# Mutating a minibinder against a DUF4404 family protein

The surface this binder covers is a mostly helical face of a DUF4404 family protein from Halobacteriales, together with an adjoining loop. It is a polar patch, where arginines and histidines lie among acidic residues. The binder is a 92-residue miniprotein that meets it mainly through its first two helices.

Target sequence: MTDDRTELREAAERLDSVRDDSSDDETRERLESLAERLRTMADAERGPDHGQLARLEHNLQDVQSNLDDEQAERVQAALGDVRSYRETVEGV

Starting binder: SSLPDRIRRAFSVLFYISKELGLGSSDEIYREAGRLYDKDYQRVIKEKRVSRRFLRKLLRILEKFYEKYRGRITEEEREALRDLIRYFRRVA

Folding the sequences together gives this model.
């Protein structure tokens, strides 16, 4: 059974959901790009390290600041998934 | 180690140290690193091709980052940056 990095995939699904509910083209493109990056990290032979995750968290926090409260809360949940994954990454 | 491994490590070190120093969008060097990572590097990962222009941009960022922050980071972090700079000076 292959490790599929469930937290990263769950985060990507949450971002897809927010994208589908967003009417702003720039925000939709940004959410789509971050979801794709999460799936790429989940599919990669070598999972993301602390530095890559730090950059991802930054980007999630930045997009979150441009959303209404309900959408921002859903992105906060995705950020929680990423942080949970980060707890499993060695070297901390 | 391979060129792809060195590129990955360069970003990892840059973003790890940036997090430790509390750097963000107000910092010009952090913005440059972020743009290179979020756009050009993601294309490198997808297409599996690295240009000399990309390598020169990364080298410039590493050199500026080291010069600006060498006094605020650990000796281990300085050595990691110097090693990367030495490597990229040879290949870029």
């Amino acid at each position: 059974m292959t490790d599929d990095r469930t937290e990263l995939r769950e985060a990507a699904e949450r971002l897809d959901s927010v994208r589908d509910d967003s009417s702003d083209d720039e925000t939709r493109e940004r959410l789509e790009s971050l979801a794709e990056r999460l799936r790429t990290m989940a599919d990669a032979e070598r999972g993301p390290d602390h530095g890559q995750l730090a950059r991802l968290e930054h980007n999630l926090q930045d997009v979150q600041s441009n959303l209404d409260d309900e959408q921002a809360e859903r992105v906060q949940a995705a950020l929680g998934d990423v942080r949970s994954y980060r707890e499993t990454v060695e070297g901390v | 180690s391979s060129l792809p491994d060195r590129i990955r490590r360069a970003f990892s070190v840059l973003f790890y140290i940036s997090k430790e120093l509390g750097l963000g969008s107000s910092d010009e060097i952090y913005r440059e690193a972020g743009r290179l990572y979020d756009k050009d590097y993601q294309r490198v990962i997808k297409e599996k091709r690295v240009s000399r222009r990309f390598l020169r941009k990364l080298l410039r960022i590493l050199e500026k980052f080291y010069e600006k922050y060498r006094g605020r980071i650990t000796e281990e972090e300085r050595e990691a940056l110097r090693d990367l700079i030495r490597y990229f000076r040879r290949v870029a």

Every structure and every effect on binding here comes from computational prediction, and nothing is measured. Each mutant is made from, and compared with, the incumbent, meaning the best design so far. Mutations are always in the binder.

## 1. p.Asp5Arg

With p.Asp5Arg, predicted affinity decreases. Asp5, in helix 1, forms a salt bridge with Arg46 in the target's loop. Arginine replaces that attraction with two positive charges side by side, which probably accounts for the loss. The starting design remains the incumbent.

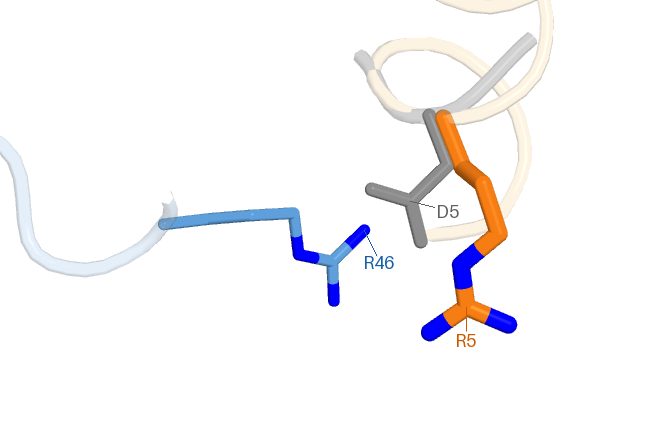
The p.Asp5Arg site beside target Arg46, with the old side chain in gray, the new one in orange and the target in blue. Dashes in these pictures mark polar contacts in a single prediction; the text counts only contacts that most of the models share.

## 2. p.Ser25Arg and p.Tyr30Gln

Together, p.Ser25Arg and p.Tyr30Gln are strongly disfavored by the calculation. In the incumbent, loop residue Ser25 grazes target His58, while Tyr30 in helix 2 lies against target Arg55 and His58 and hydrogen-bonds to both. The mutant cannot be placed reliably on the target and is dropped. Losing the ring or adding positive charge near an arginine-rich face could each hurt, but this pair does not separate them.

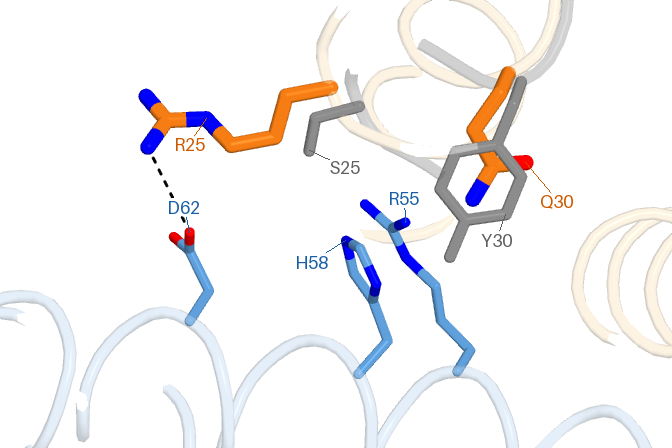
Mutations p.Ser25Arg and p.Tyr30Gln, with target Arg55, His58 and Asp62.

## 3. p.Ser25Asp

The predicted effect of p.Ser25Asp is positive. Where serine only brushes target His58, aspartate makes a hydrogen bond from the binder's loop to the imidazole. It also brings negative charge near target Asp62, a cost that the new bond appears to outweigh. This mutant becomes the incumbent.

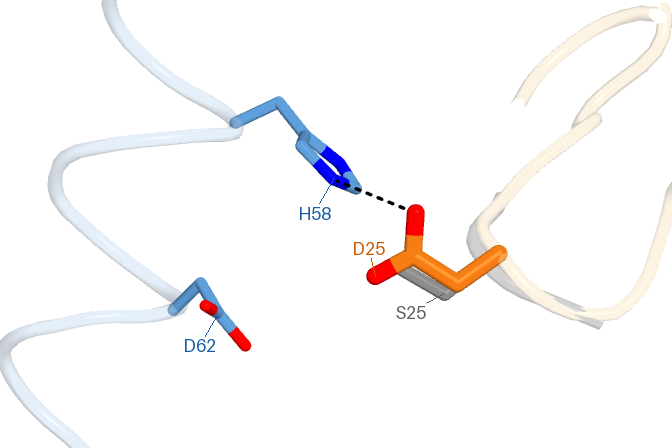
The p.Ser25Asp site with target His58 and Asp62.

## 4. p.Tyr30Trp

Predicted affinity is much lower with p.Tyr30Trp. Tryptophan still rests against target Arg55 and His58, but tyrosine's hydrogen bonds to them disappear. The bulkier indole has no hydroxyl, and the result suggests that aromatic packing alone is not enough here. Tyr30 stays.

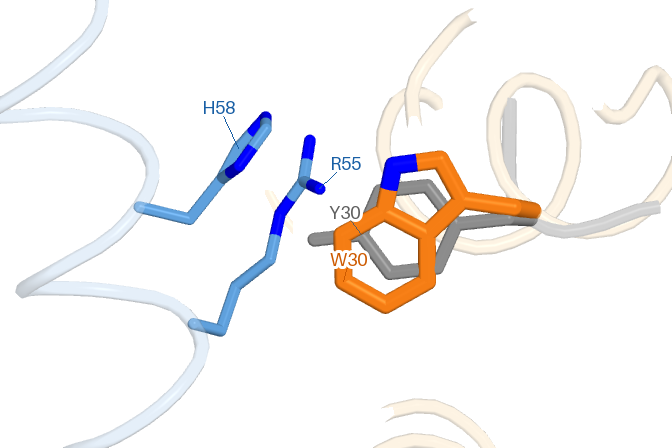
Mutation p.Tyr30Trp beside target Arg55 and His58.

## 5. p.Asp25Ile

The mutation p.Asp25Ile has a large negative predicted effect. Isoleucine removes the charge opposition with target Asp62, but it cannot hydrogen-bond to target His58 and hardly reaches it. The loop seems to trade a useful polar contact for a hydrophobic group with little to bury itself against. Asp25 is retained.

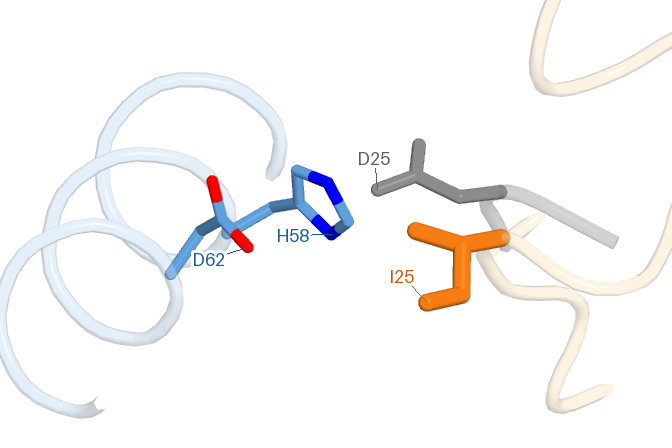
Mutation p.Asp25Ile near target His58 and Asp62.

## 6. p.Gln42Ser

For p.Gln42Ser, predicted affinity is lower. Gln42 in helix 2 leans on target Arg37, whereas the shorter serine hydrogen-bonds to it. Meanwhile, binder Asp38 loses its salbridge partner in that same arginine. Glutamine may hold Arg37 where Asp38 can reach it, so a new hydrogen bond can come at a neighbor's expense. The incumbent stands.

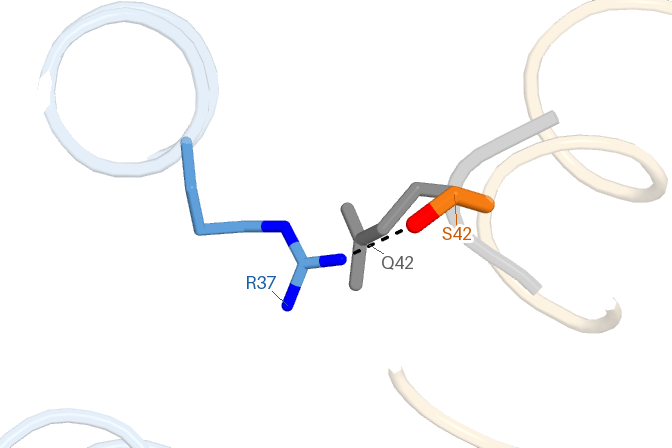
The p.Gln42Ser site and target Arg37.

## 7. p.Lys19Glu

Predicted affinity increases with p.Lys19Glu. Lys19, in helix 1, sits near the similarly charged target Arg86, and its salt bridge to target Glu57 in the starting design is not seen in the incumbent. Glutamate pairs with Arg86 and settles against target Ala54. These gains apparently exceed the cost of lying near negative Glu57. Glu19 is carried forward alongside Asp25.

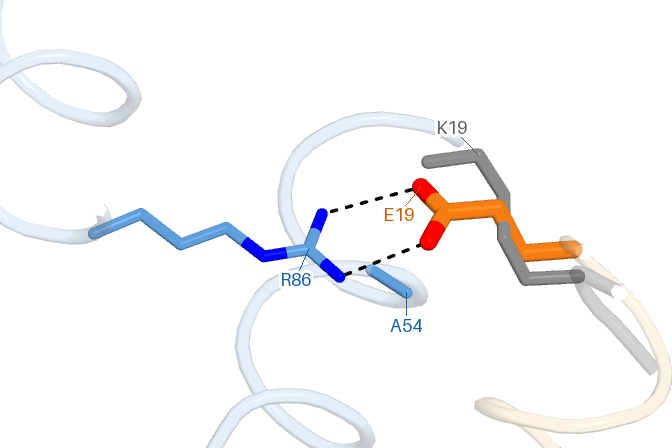
Mutation p.Lys19Glu with target Ala54 and Arg86.

## 8. p.Glu19Met

The calculation strongly disfavors p.Glu19Met. Methionine is long but uncharged, so it cannot keep the salt bridge to target Arg86. The binder is modelled in a different orientation, with Met19 against target Arg37 instead of Ala54. This suggests that the residue at position 19 helps set how helix 1 lies on the target. Glu19 stays.

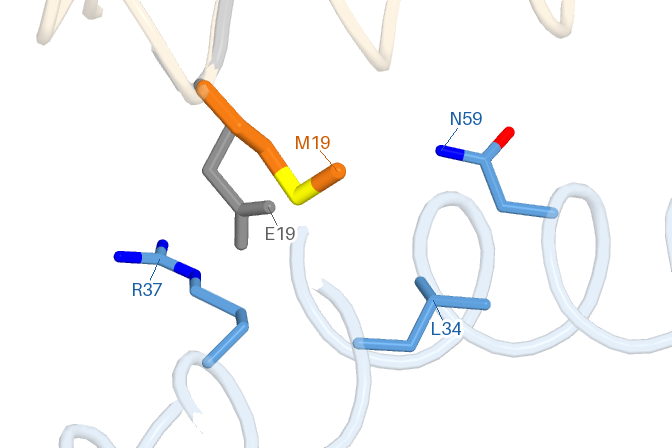
Mutation p.Glu19Met with target Leu34, Arg37 and Asn59, the old binder superposed on the new pose.

## 9. p.Asp5Gln

With p.Asp5Gln, predicted affinity decreases sharply. A neutral amide replaces the carboxylate that pairs with target Arg46, and no dependable binding arrangement emerges. Both glutamine and arginine remove the negative charge, pointing to its value here, though the contacts do not explain why the neutral residue fares worse. Asp5 is kept.

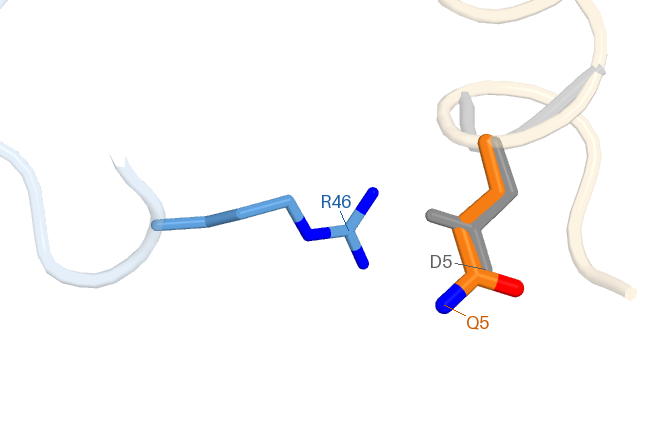
Mutation p.Asp5Gln near target Arg46, the mutant overlaid on the incumbent's pose.

## 10. p.Phe15Arg and p.Glu19Asp

Combining p.Phe15Arg with p.Glu19Asp gives a strongly negative predicted effect. In the incumbent, Phe15 of helix 1 covers target Gly51 and Arg55, and Glu19 reaches target Arg86. The mutant's position on the target is uncertain. Arg15 might repel Arg55, and the shorter Asp19 might fall short of Arg86, but neither cause is isolated. Both mutations are discarded.

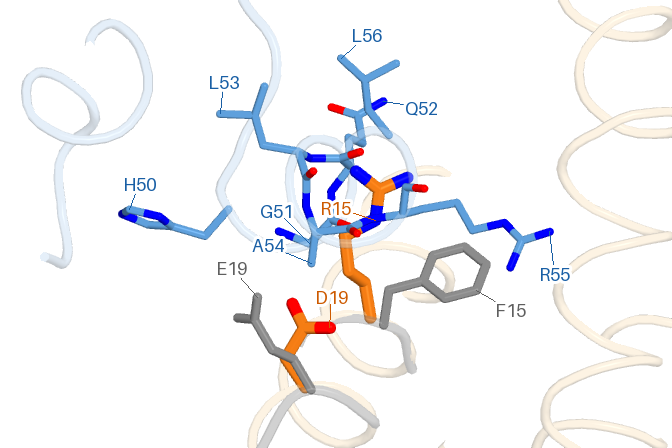
Mutations p.Phe15Arg and p.Glu19Asp overlaid on the incumbent's pose, with target residues His50 through Leu56.

## 11. p.Phe15Ile

Predicted affinity is far lower for p.Phe15Ile. Phenylalanine's contact with target Gly51 and Arg55 gives way to a complex too uncertain to interpret. Glycine leaves room for a flat ring to approach the helix backbone, and arginine also packs well with aromatics. Branched isoleucine, although hydrophobic, probably lacks the shape and reach. Phe15 remains.

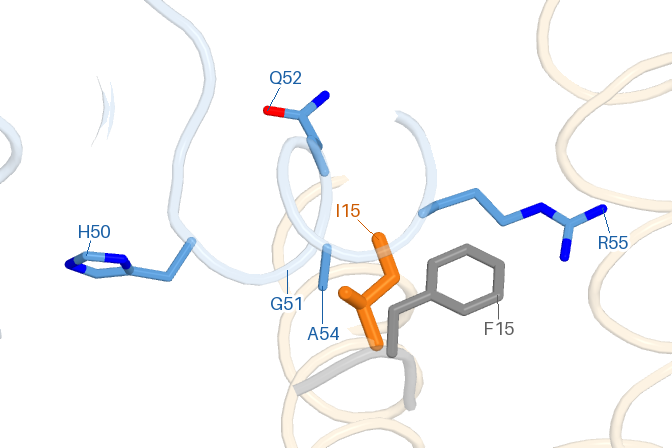
Mutation p.Phe15Ile placed in the incumbent's pose, with target His50, Gly51, Gln52, Ala54 and Arg55.

## 12. p.Asp38Gln

The mutant p.Asp38Gln is heavily disfavored by the calculation. From helix 2, Asp38 forms salt bridges with target Arg37 and Arg55 and a hydrogen bond with target Asn59. Glutamine makes no lasting contact, and the binder shifts to another placement. A carboxylate shared between the arginines appears to anchor this helix, and the incumbent keeps it.

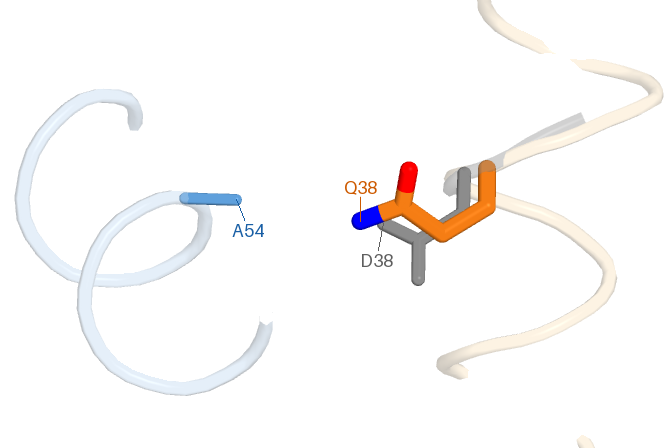
Mutation p.Asp38Gln with target Ala54, the old binder superposed on the new pose.

## 13. p.Tyr30Glu

Predicted affinity decreases greatly with p.Tyr30Glu. Glutamate gains a salt bridge to target Arg55, but gives up the ring's packing there and all of tyrosine's contact with target His58. Even on an arginine-rich surface, a complementary charge seems a poor substitute for a side chain that both packs and hydrogen-bonds. The incumbent is unchanged.

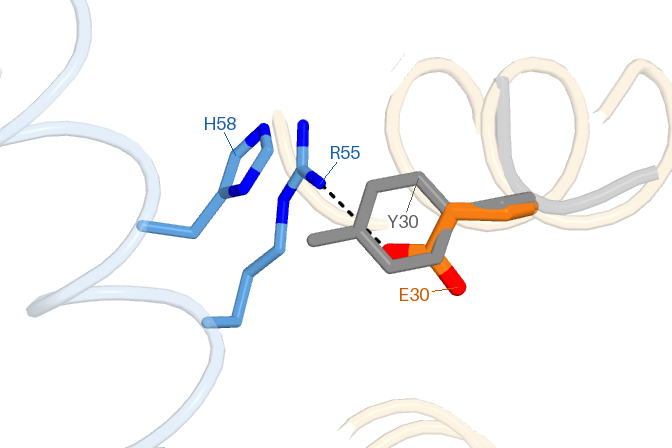
The p.Tyr30Glu site with target Arg55 and His58.

## 14. p.Arg8Met and p.Tyr30Trp

The predicted effect of p.Arg8Met with p.Tyr30Trp is strongly negative. Arg8 in helix 1 lies along target Arg46 despite their shared charge, forms a salt bridge with target Asp49, and hydrogen-bonds to target Gln52 and the Gly47 backbone. Methionine merely rests against Gln52. Trp30 again packs against target Arg55 and His58 without hydrogen bonds. Because p.Tyr30Trp is very costly alone, the share due to Met8 is unknown. Neither is kept.

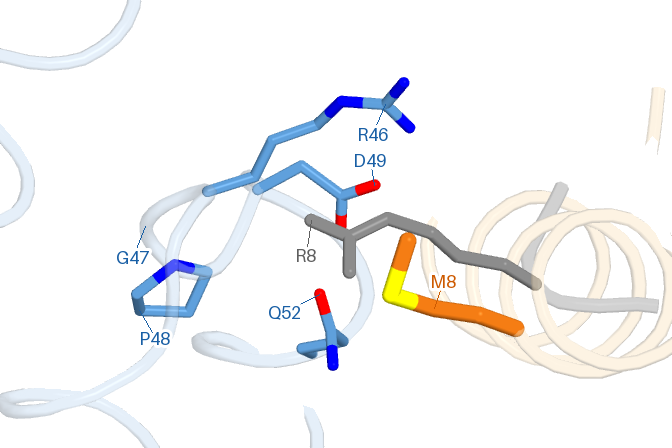
Mutation p.Arg8Met with target Arg46, Gly47, Pro48, Asp49 and Gln52.

## 15. p.Arg8Ile and p.Phe15Tyr

With p.Arg8Ile and p.Phe15Tyr, predicted affinity is much lower. Isoleucine loses arginine's polar network around the target loop and only skims target Gln52, while Tyr15 preserves the ring contact with target Gly51 and Arg55. The contacts make position 8 the likelier cause, although a penalty from the added hydroxyl cannot be excluded. The pair is set aside.

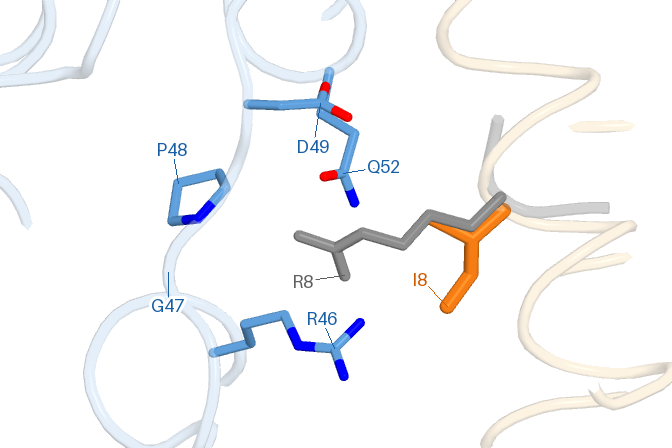
Mutation p.Arg8Ile beside target Arg46 through Asp49, and Gln52.

## 16. p.Tyr30Ser

The calculation disfavors p.Tyr30Ser by a wide margin. Serine keeps a hydroxyl but is apparently too short to bring it to target Arg55 or His58, and it holds no stable contact. Binder Arg8 gains some packing against target Gln52, which does not make up the difference. Tyr30 stays in place.

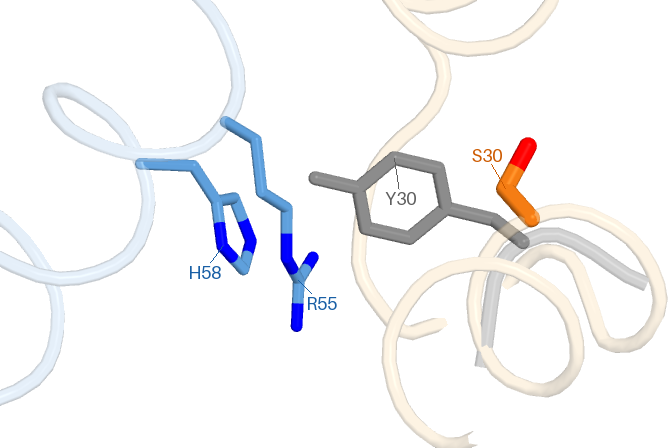
Mutation p.Tyr30Ser with target Arg55 and His58.

## 17. p.Ile7Leu and p.Glu77Gln

Predicted affinity is higher with p.Ile7Leu and p.Glu77Gln. Neither position 7 in helix 1 nor position 77 in helix 4 makes consistent contact with the target, before or after, so the contacts do not explain the gain. A change in the binder's own packing or net charge is possible, and neither mutation can be credited alone. Both enter the incumbent.

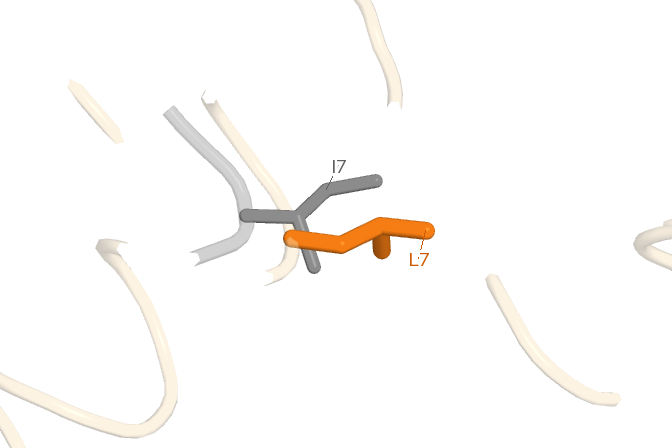
The p.Ile7Leu site, with no target residue near enough to draw.

## 18. p.Phe15Ile and p.Gln42Ile

Pairing p.Phe15Ile with p.Gln42Ile has a large negative predicted effect. The incumbent sets Phe15 against target Gly51 and Arg55, and Gln42 against target Arg37, whereas the mutant finds no well-defined seat. Since p.Phe15Ile alone behaves the same way, this says little about isoleucine at position 42. The incumbent holds.

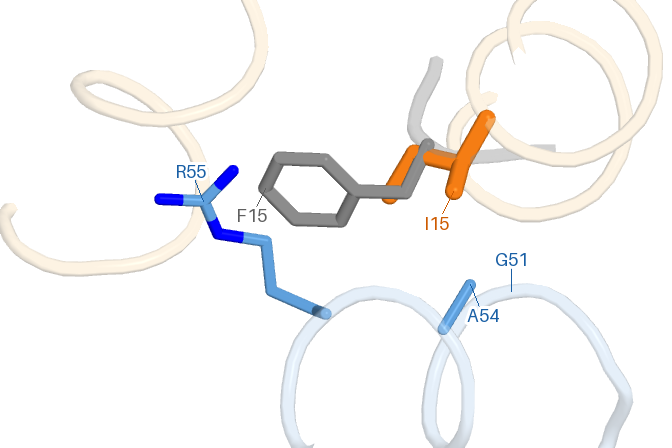
Mutation p.Phe15Ile with target Gly51, Ala54 and Arg55.

## The resulting design and what the target favors

The best design overall is mutant 17, which carries p.Ile7Leu, p.Lys19Glu, p.Ser25Asp and p.Glu77Gln. Its predicted affinity is much higher than that of the starting binder, and its interface is modelled with confidence.

Final binder: SSLPDRLRRAFSVLFYISEELGLGDSDEIYREAGRLYDKDYQRVIKEKRVSRRFLRKLLRILEKFYEKYRGRITEEQREALRDLIRYFRRVA

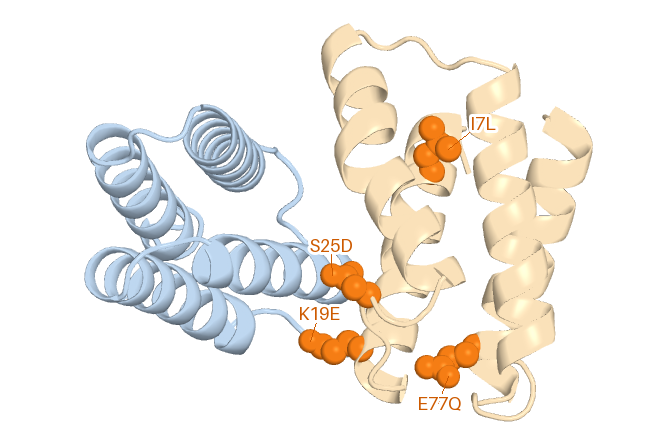
The whole final complex, with the target in pale blue, the binder in pale orange and the side chains that differ from the start as orange spheres.

The predictions favor a binder that surrounds target Arg55 with aromatic rings and a carboxylate. Binder position 15 prefers phenylalanine to isoleucine over target Gly51. Position 30 prefers tyrosine, whose combination of packing and hydrogen bonding with target Arg55 and His58 is not matched by tryptophan, glutamate or serine. Position 38 favors aspartate between target Arg37 and Arg55, apparently supported by binder Gln42. Binder Tyr37 also lies against Arg55, Ser12 hydrogen-bonds to target Asp49, and Tyr16 meets target His50 and Val92, but these positions are untested.

Around that center, the calculation favors acidic residues with specific partners: binder Glu19 for target Arg86, and binder Asp25 for target His58. Both are favored despite a nearby target carboxylate. The predictions also support keeping binder Asp5 and, less certainly, Arg8, which is only changed in double mutants. Their roles deserve caution, since the final model no longer shows the Asp5 salt bridge and has Arg8 only lying against target Arg46.

On these predictions, the changes to avoid are introducing positive charge opposite the target's arginines, neutralizing the acids at binder positions 5, 19, 25 and 38, and giving up the rings at positions 15 and 30. A new hydrogen bond or salt bridge is not favored here when it costs the packing and polar contacts already in place.